A tyrosine on one strand of the target, a MORN repeat variant, lay where both helices of a 77-residue minibinder met its surface. Other aromatic side chains surrounded it, with acidic loops nearby.

Target sequence: MRTLAALLLLALPATAQEASLSPEEFAARVDGRTLTYHSGGAPYGIERYGPGRAVTWSFLDGRCLEGEWYPNAGAICFDYEDGTGPECWRFYDEGGRLRAEFVNDPDAPVLYEVEEAEGPLLCQPEVGV

Starting binder: QNLAFVRKLLEEFIRRVARLLKAFLRFVRNVLKNADDSDGDDSSEEARRAIRLFMYRMMRRLRHYFQEFLRELREHQ

Computed backbone of the complex, before any changes:
Amino acid sequence: MRTLAALLLLALPATAQEASLSPEEFAARVDGRTLTYHSGGAPYGIERYGPGRAVTWSFLDGRCLEGEWYPNAGAICFDYEDGTGPECWRFYDEGGRLRAEFVNDPDAPVLYEVEEAEGPLLCQPEVGV
Amino acid sequence: QNLAFVRKLLEEFIRRVARLLKAFLRFVRNVLKNADDSDGDDSSEEARRAIRLFMYRMMRRLRHYFQEFLRELREHQ
Repeated sequence: MRTLAALLLLALPATAQEASLSPEEFAARVDGRTLTYHSGGAPYGIERYGPGRAVTWSFLDGRCLEGEWYPNAGAICFDYEDGTGPECWRFYDEGGRLRAEFVNDPDAPVLYEVEEAEGPLLCQPEVGV
Repeated sequence: QNLAFVRKLLEEFIRRVARLLKAFLRFVRNVLKNADDSDGDDSSEEARRAIRLFMYRMMRRLRHYFQEFLRELREHQ
């Protein structure tokens, strides 16, 4: 009769927005995928996630930048070949999609993963726009 | 310095800038249209923040393109 005191502490699953993904959870979510990110309701960019934490980013301008991601101080940081890193984000699971918040500006908008990419990542020659 | 070489470097730099600016303007147009179609003050503030984030990242990239252009120019004479 002493083992039935189940506490109802499970009533707090709604705090998912406040617990950012661990590096391991993030890797499991993104590895091998190509994800389109939106901001302000519009396509913002596309990121391909490859082996060894490799990434390829495009602002949908026909250019692709190779880079890598790594964990840093509870965030996921990105460095790209053009020297524009590090750019650090906290990722959250929001209803089965990723939400990314920029670490350096708490007022910055979020990026949202779109489940279905709008197409393959396109990397065009410099003159072939 | 060889004038043809400098012209080629400058044209490549300008092309990179133009592509990125075109993508930025397309993004801005889409974000503002979404805010106009929405029913809230929150969507206007969200639009401004989205444009600011894109601009921040774009400006860092443009700065790097310009620095790379200058470096390549120096290395050739």

Each effect below came from how a predicted interface scored, so structures and outcomes alike were computed, not measured. Every step substituted binder residues in the running best.

## Step 1: R15A and L53K

R15A with L53K underperformed the starting design in silico, and no reliable pose emerged. On helix 1, Arg15 had made no consistent contact, whereas Leu53 on helix 2 had rested against target Tyr44, Trp89, Phe102 and Pro109. Burying a charge there was the likelier problem, though neither substitution was tested alone.

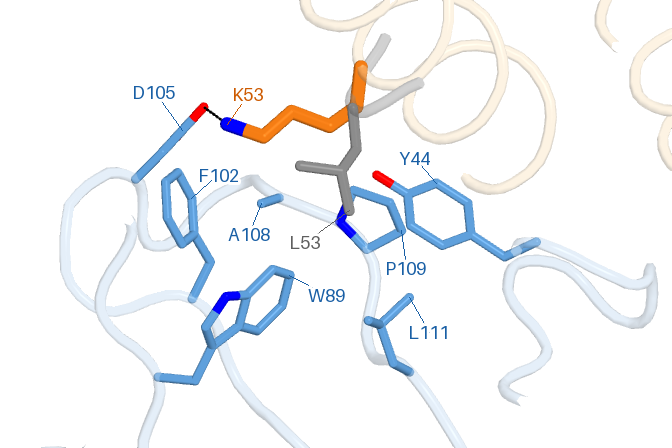
L53K near target Tyr44, Trp89 and Phe102, with the old side chain gray, the new one orange and target residues blue. Each close-up shows one of several predicted models, with close polar atoms joined by dashes; the text follows the consensus of the predictions, so the two can differ.

## Step 2: F27R

F27R was far inferior by the score. Phe27, on helix 1, had covered target Ser39, Ala42, Pro43 and Tyr44, and arginine left the binder's placement uncertain. This uncharged patch probably needed a flat, nonpolar partner.

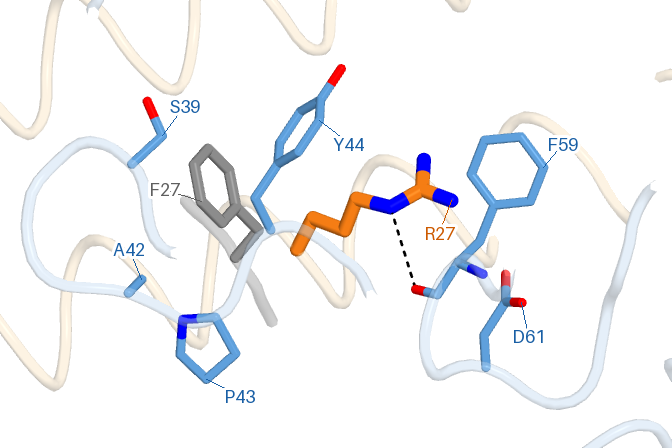
F27R beside target Ser39, Ala42, Pro43 and Tyr44.

## Step 3: F27N and R60H

With F27N and R60H, the modelled interaction got much weaker and lacked a dependable pose. Besides the Phe27 ring, the binder gave up Arg60 on helix 2, which had bonded to the target's Thr84 backbone and Glu87. Either loss could have contributed.

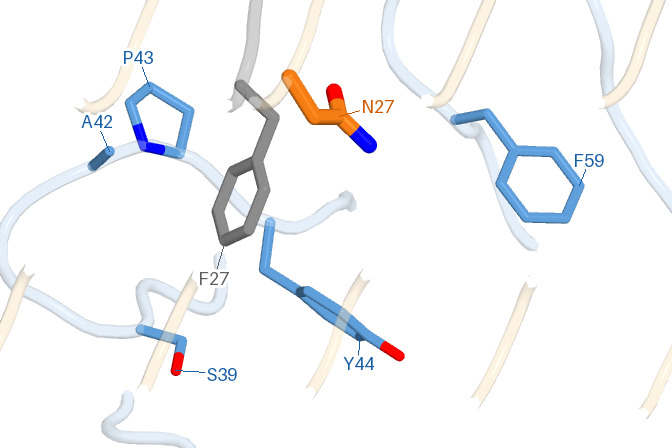
F27N beside target Ala42, Pro43 and Tyr44.

## Step 4: R26N and R61F

R26N plus R61F left the score about level. On helix 1, position 26 lost its hydrogen bond to the backbone of target Leu60. On helix 2, Phe61 gave up arginine's contacts with target Asp82 and Thr84, kept Phe59 and Leu65, and reached Trp57. Aromatic packing may have offset the lost salt bridge.

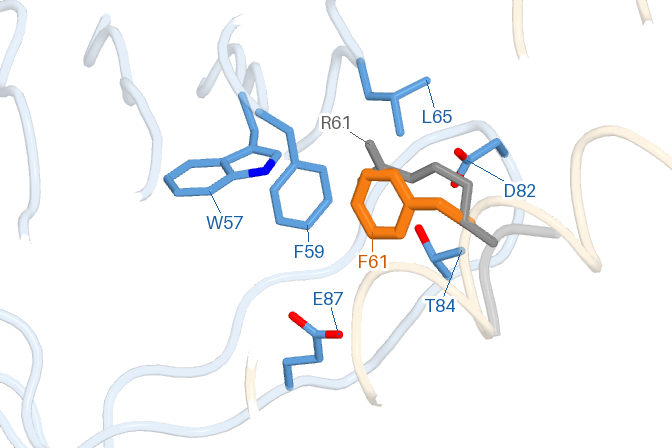
R61F among target Trp57, Phe59, Leu65 and Asp82.

## Step 5: A50F and F54M

A50F with F54M was expected to hurt badly, and the complex could not be modelled with confidence. On helix 2, Ala50 had sat against target Ser39, and Phe54 against Tyr44 and Phe59. Crowding at the first site or losing the ring at the second could explain the result.

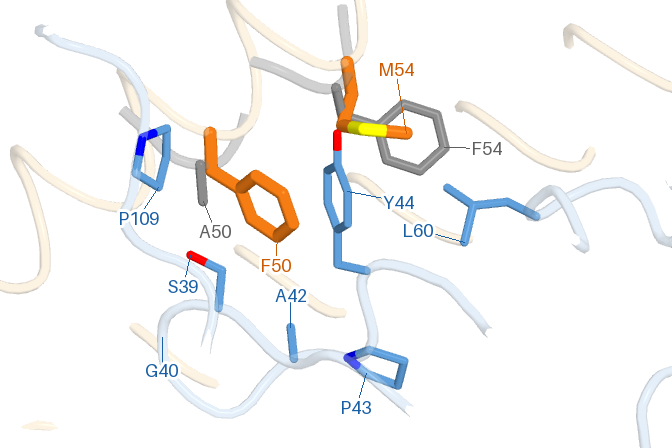
A50F and F54M near target Ser39, Tyr44 and Pro109.

## Step 6: R15S

R15S outperformed the starting design in silico and became the running best. Neither side chain held a stable contact with the target, so the contacts did not explain the gain.

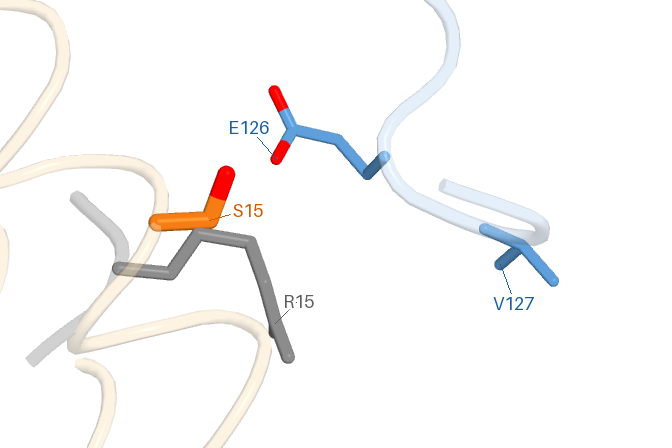
R15S near target Glu126 and Val127.

## Step 7: E12P

E12P strengthened the modelled interaction and was carried forward. Glu12, on helix 1, had grazed target Glu126 and Val127, while proline only brushed Glu126. Elsewhere, binder Tyr65 gained packing and a hydrogen bond with target Asp82. Removing an acid near Glu126 may have eased repulsion, although proline usually strains a helix.

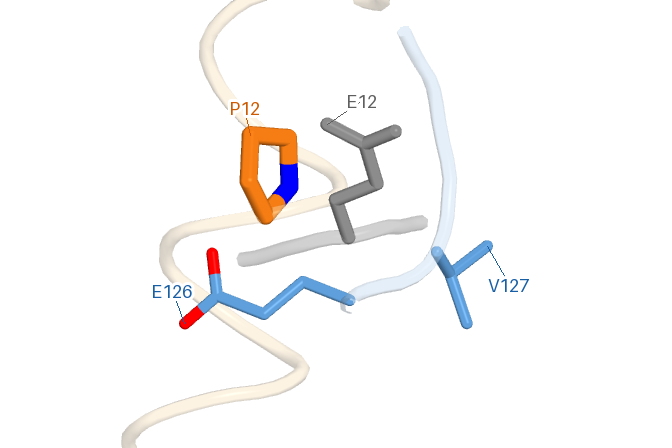
E12P near target Glu126 and Val127.

## Step 8: L53Y and Y65T

The pair L53Y and Y65T was inferior to the running best by the score. Tyr53 hydrogen-bonded to target Glu87 but lost leucine's contacts with Phe102 and Leu111. Thr65, on helix 2, kept a bond to target Arg63 but let go of Asp82. Binder Tyr56 and Arg57 also lost aromatic packing, suggesting that the larger ring disturbed its neighbours, though Y65T may have shared the blame.

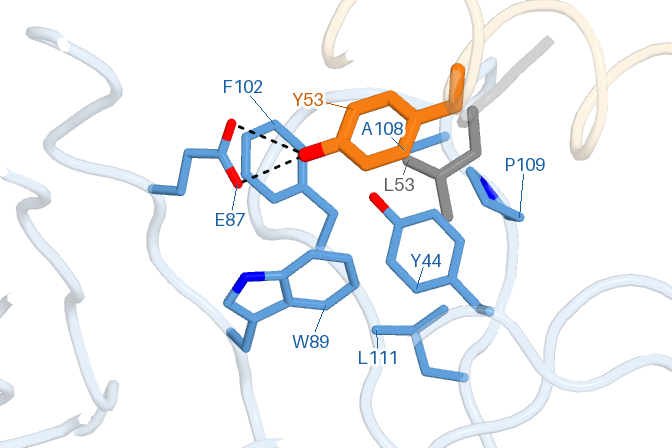
L53Y among target Tyr44, Glu87, Trp89 and Phe102.

## Step 9: R52K

R52K made no real difference in silico. On helix 2, lysine kept the salt bridge to target Asp105 but dropped arginine's hydrogen bond to the Asp107 backbone. The positive charge apparently sufficed here.

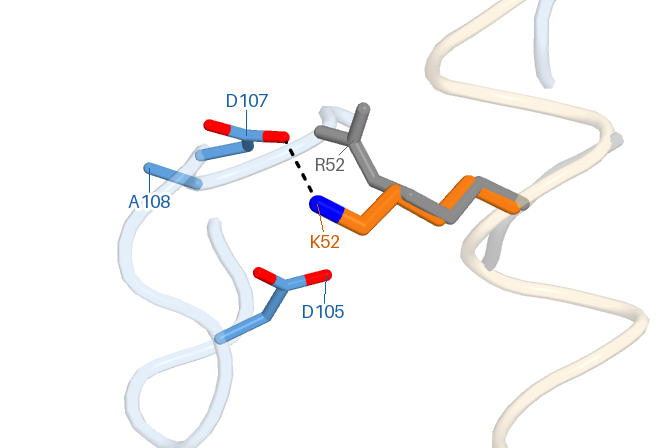
R52K beside target Asp105 and Asp107.

## Step 10: S15Q

S15Q tied with the running best. Serine had only skimmed target Glu126, whereas glutamine lay against Glu126 and Val127 and bonded to the latter's backbone. These contacts near the end of the target chain seemed to add little.

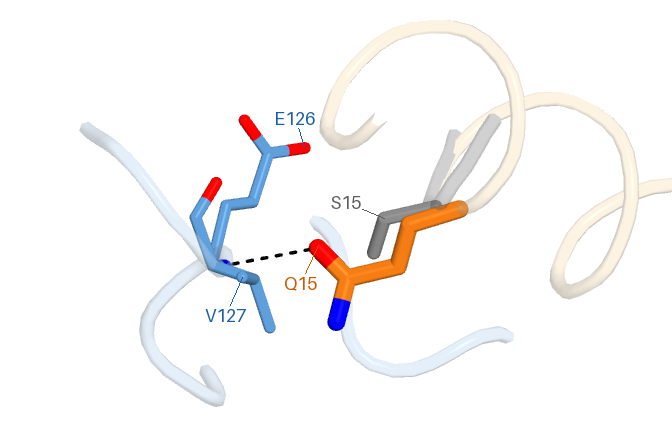
S15Q beside target Glu126 and Val127.

## Step 11: Y56Q

The modelled interaction held steady with Y56Q. This helix 2 position traded packing against target Phe102 for a hydrogen bond to Asp105, plausibly an even exchange where an aromatic patch met a polar loop.

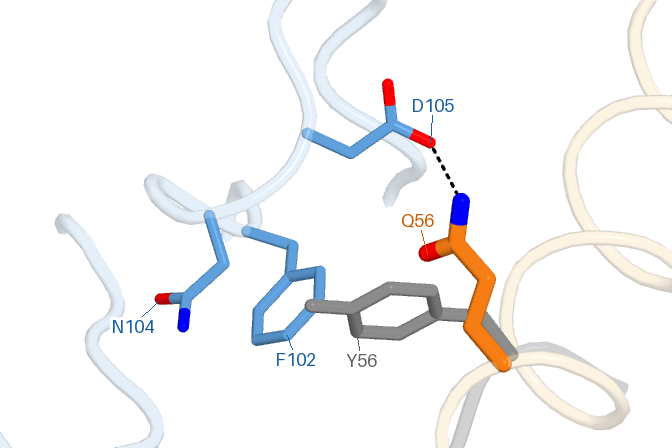
Y56Q near target Phe102, Asn104 and Asp105.

## Step 12: R61K

R61K underperformed in silico. In the running best, Arg61 bridged both Asp82 and Glu87 on the target. Lysine kept Asp82, touched Leu65 and hydrogen-bonded to Thr84, but lost Glu87. It probably offered neither arginine's broad, charged head nor the flat packing surface of phenylalanine in step 4.

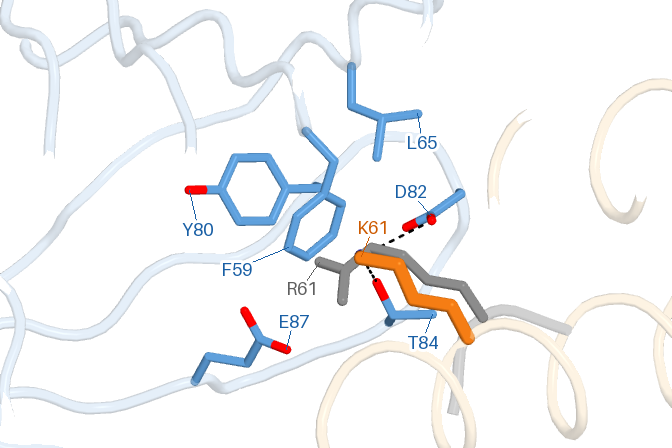
R61K among target Phe59, Asp82, Thr84 and Glu87.

## Step 13: R26K and L53N

R26K and L53N together scored much like the running best. Lys26 lost the bond to the backbone of target Leu60. Asn53 stayed against target Tyr44 and Pro109 and hydrogen-bonded to Tyr44, but no longer reached Trp89, Phe102 or Leu111. This pocket apparently tolerated a compact, neutral residue even when it was polar.

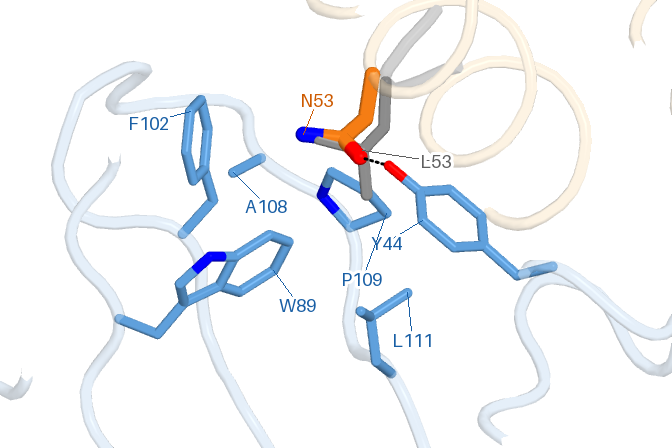
L53N near target Tyr44, Trp89 and Pro109.

## Step 14: F27K

F27K made the modelled interaction far weaker. With the ring gone from target Ser39, Ala42, Pro43 and Tyr44, no convincing pose remained. As with arginine, a flexible, charged side chain seemed a poor cover for this patch.

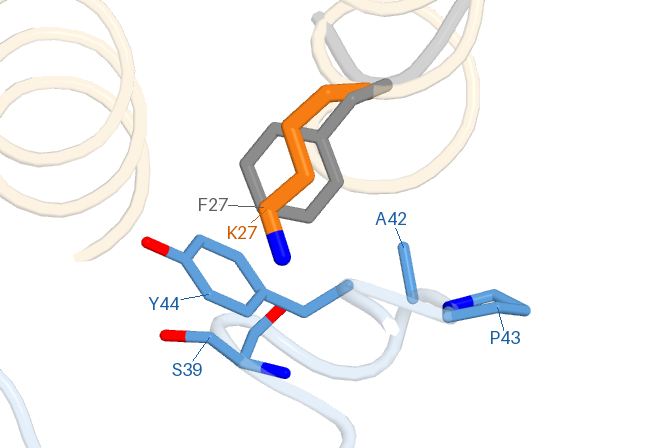
F27K, laid onto the earlier design's pose, beside target Ser39, Ala42, Pro43 and Tyr44.

## Step 15: H64W

H64W was expected neither to help nor to hurt. On helix 2, tryptophan kept histidine's bond to the backbone of target Asp82 and its packing against Asp82 and Gly83, but lost Thr84. Binder Tyr65 also lost its hydrogen bond to that aspartate. The larger ring appeared to find nothing extra to grip.

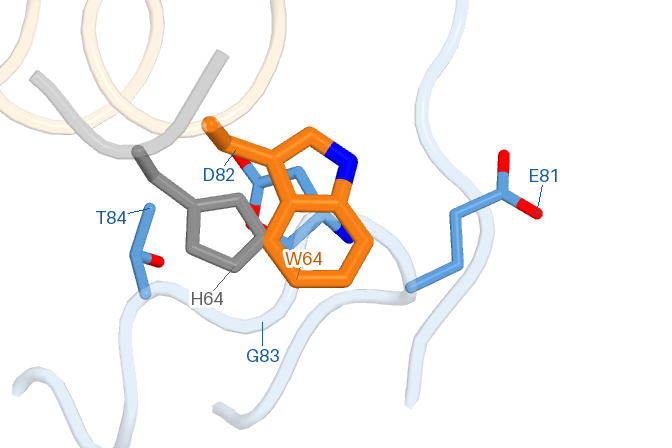
H64W beside target Asp82, Gly83 and Thr84.

## Step 16: L20Y and D36A

L20Y with D36A was superior by the score, and both joined the running best. On helix 1, Tyr20 lay against target Phe59 as leucine had, while position 36 stayed clear of the target. Binder Arg19 gained a salt bridge to target Asp61, and binder Arg16 no longer sat close to the like-charged target Arg63. Aromatic packing may have settled the helix, but neither substitution could be credited alone.

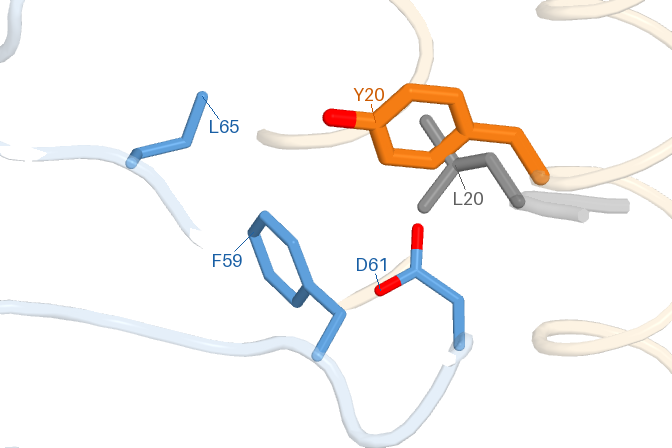
L20Y near target Phe59, Asp61 and Leu65.

## Step 17: A23I and R52K

Combining A23I with R52K weakened the modelled interaction. On helix 1, Ile23 pressed against target Phe59 and Asp61, which alanine had only grazed, and binder Arg19 lost its packing against Asp61. Lys52 lost arginine's salt bridges to target Asp105 and Asp107. Since R52K alone had been neutral on an earlier design, the added bulk may have shifted the binder, though this was not tested separately.

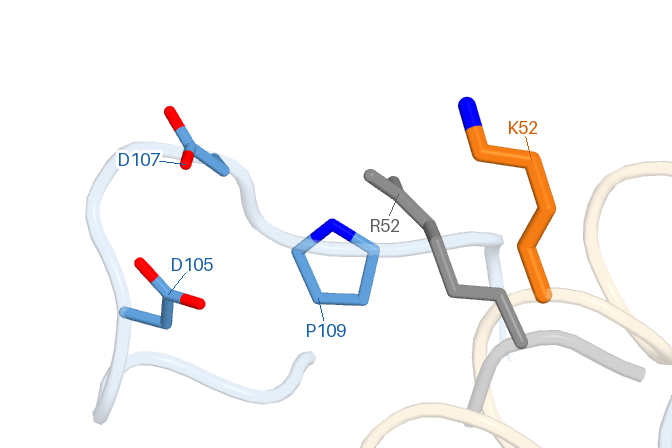
R52K near target Asp105, Asp107 and Pro109.

## What the target wanted

The best design came from step 16 and carried E12P, R15S, L20Y and D36A. It far outperformed the start in silico, with a confidently predicted interface.

Final binder: QNLAFVRKLLEPFISRVARYLKAFLRFVRNVLKNAADSDGDDSSEEARRAIRLFMYRMMRRLRHYFQEFLRELREHQ

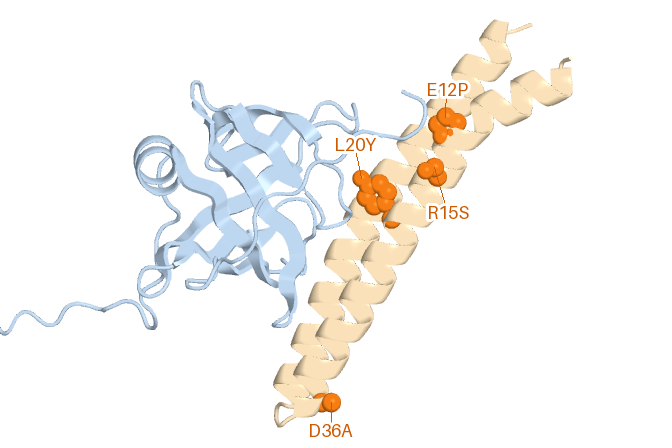
The final complex, with the target pale blue, the binder pale orange and side chains that differ from the start as orange spheres.

Most clearly, the predictions favored keeping binder Phe27 over the target's Ser39, Ala42, Pro43 and Tyr44 patch. The best design also placed the rings of Tyr20 and Phe54 against target Phe59, and compact, neutral Leu53 in the pocket beside target Trp89.

Around that core, the predictions favored basic side chains facing the target's acids: binder Arg57, Arg60 and Arg61 toward Glu87, with Arg61 also reaching Asp82, Arg52 toward Asp105, and Arg19 toward Asp61. Positions 26, 56 and 64 tolerated the changes tried.

The predictions argued against a positive charge at position 27 and lysine at 61. Less certainly, because the evidence came from paired substitutions, they disfavored charge or a large ring at 53 and extra bulk at 23 or 50.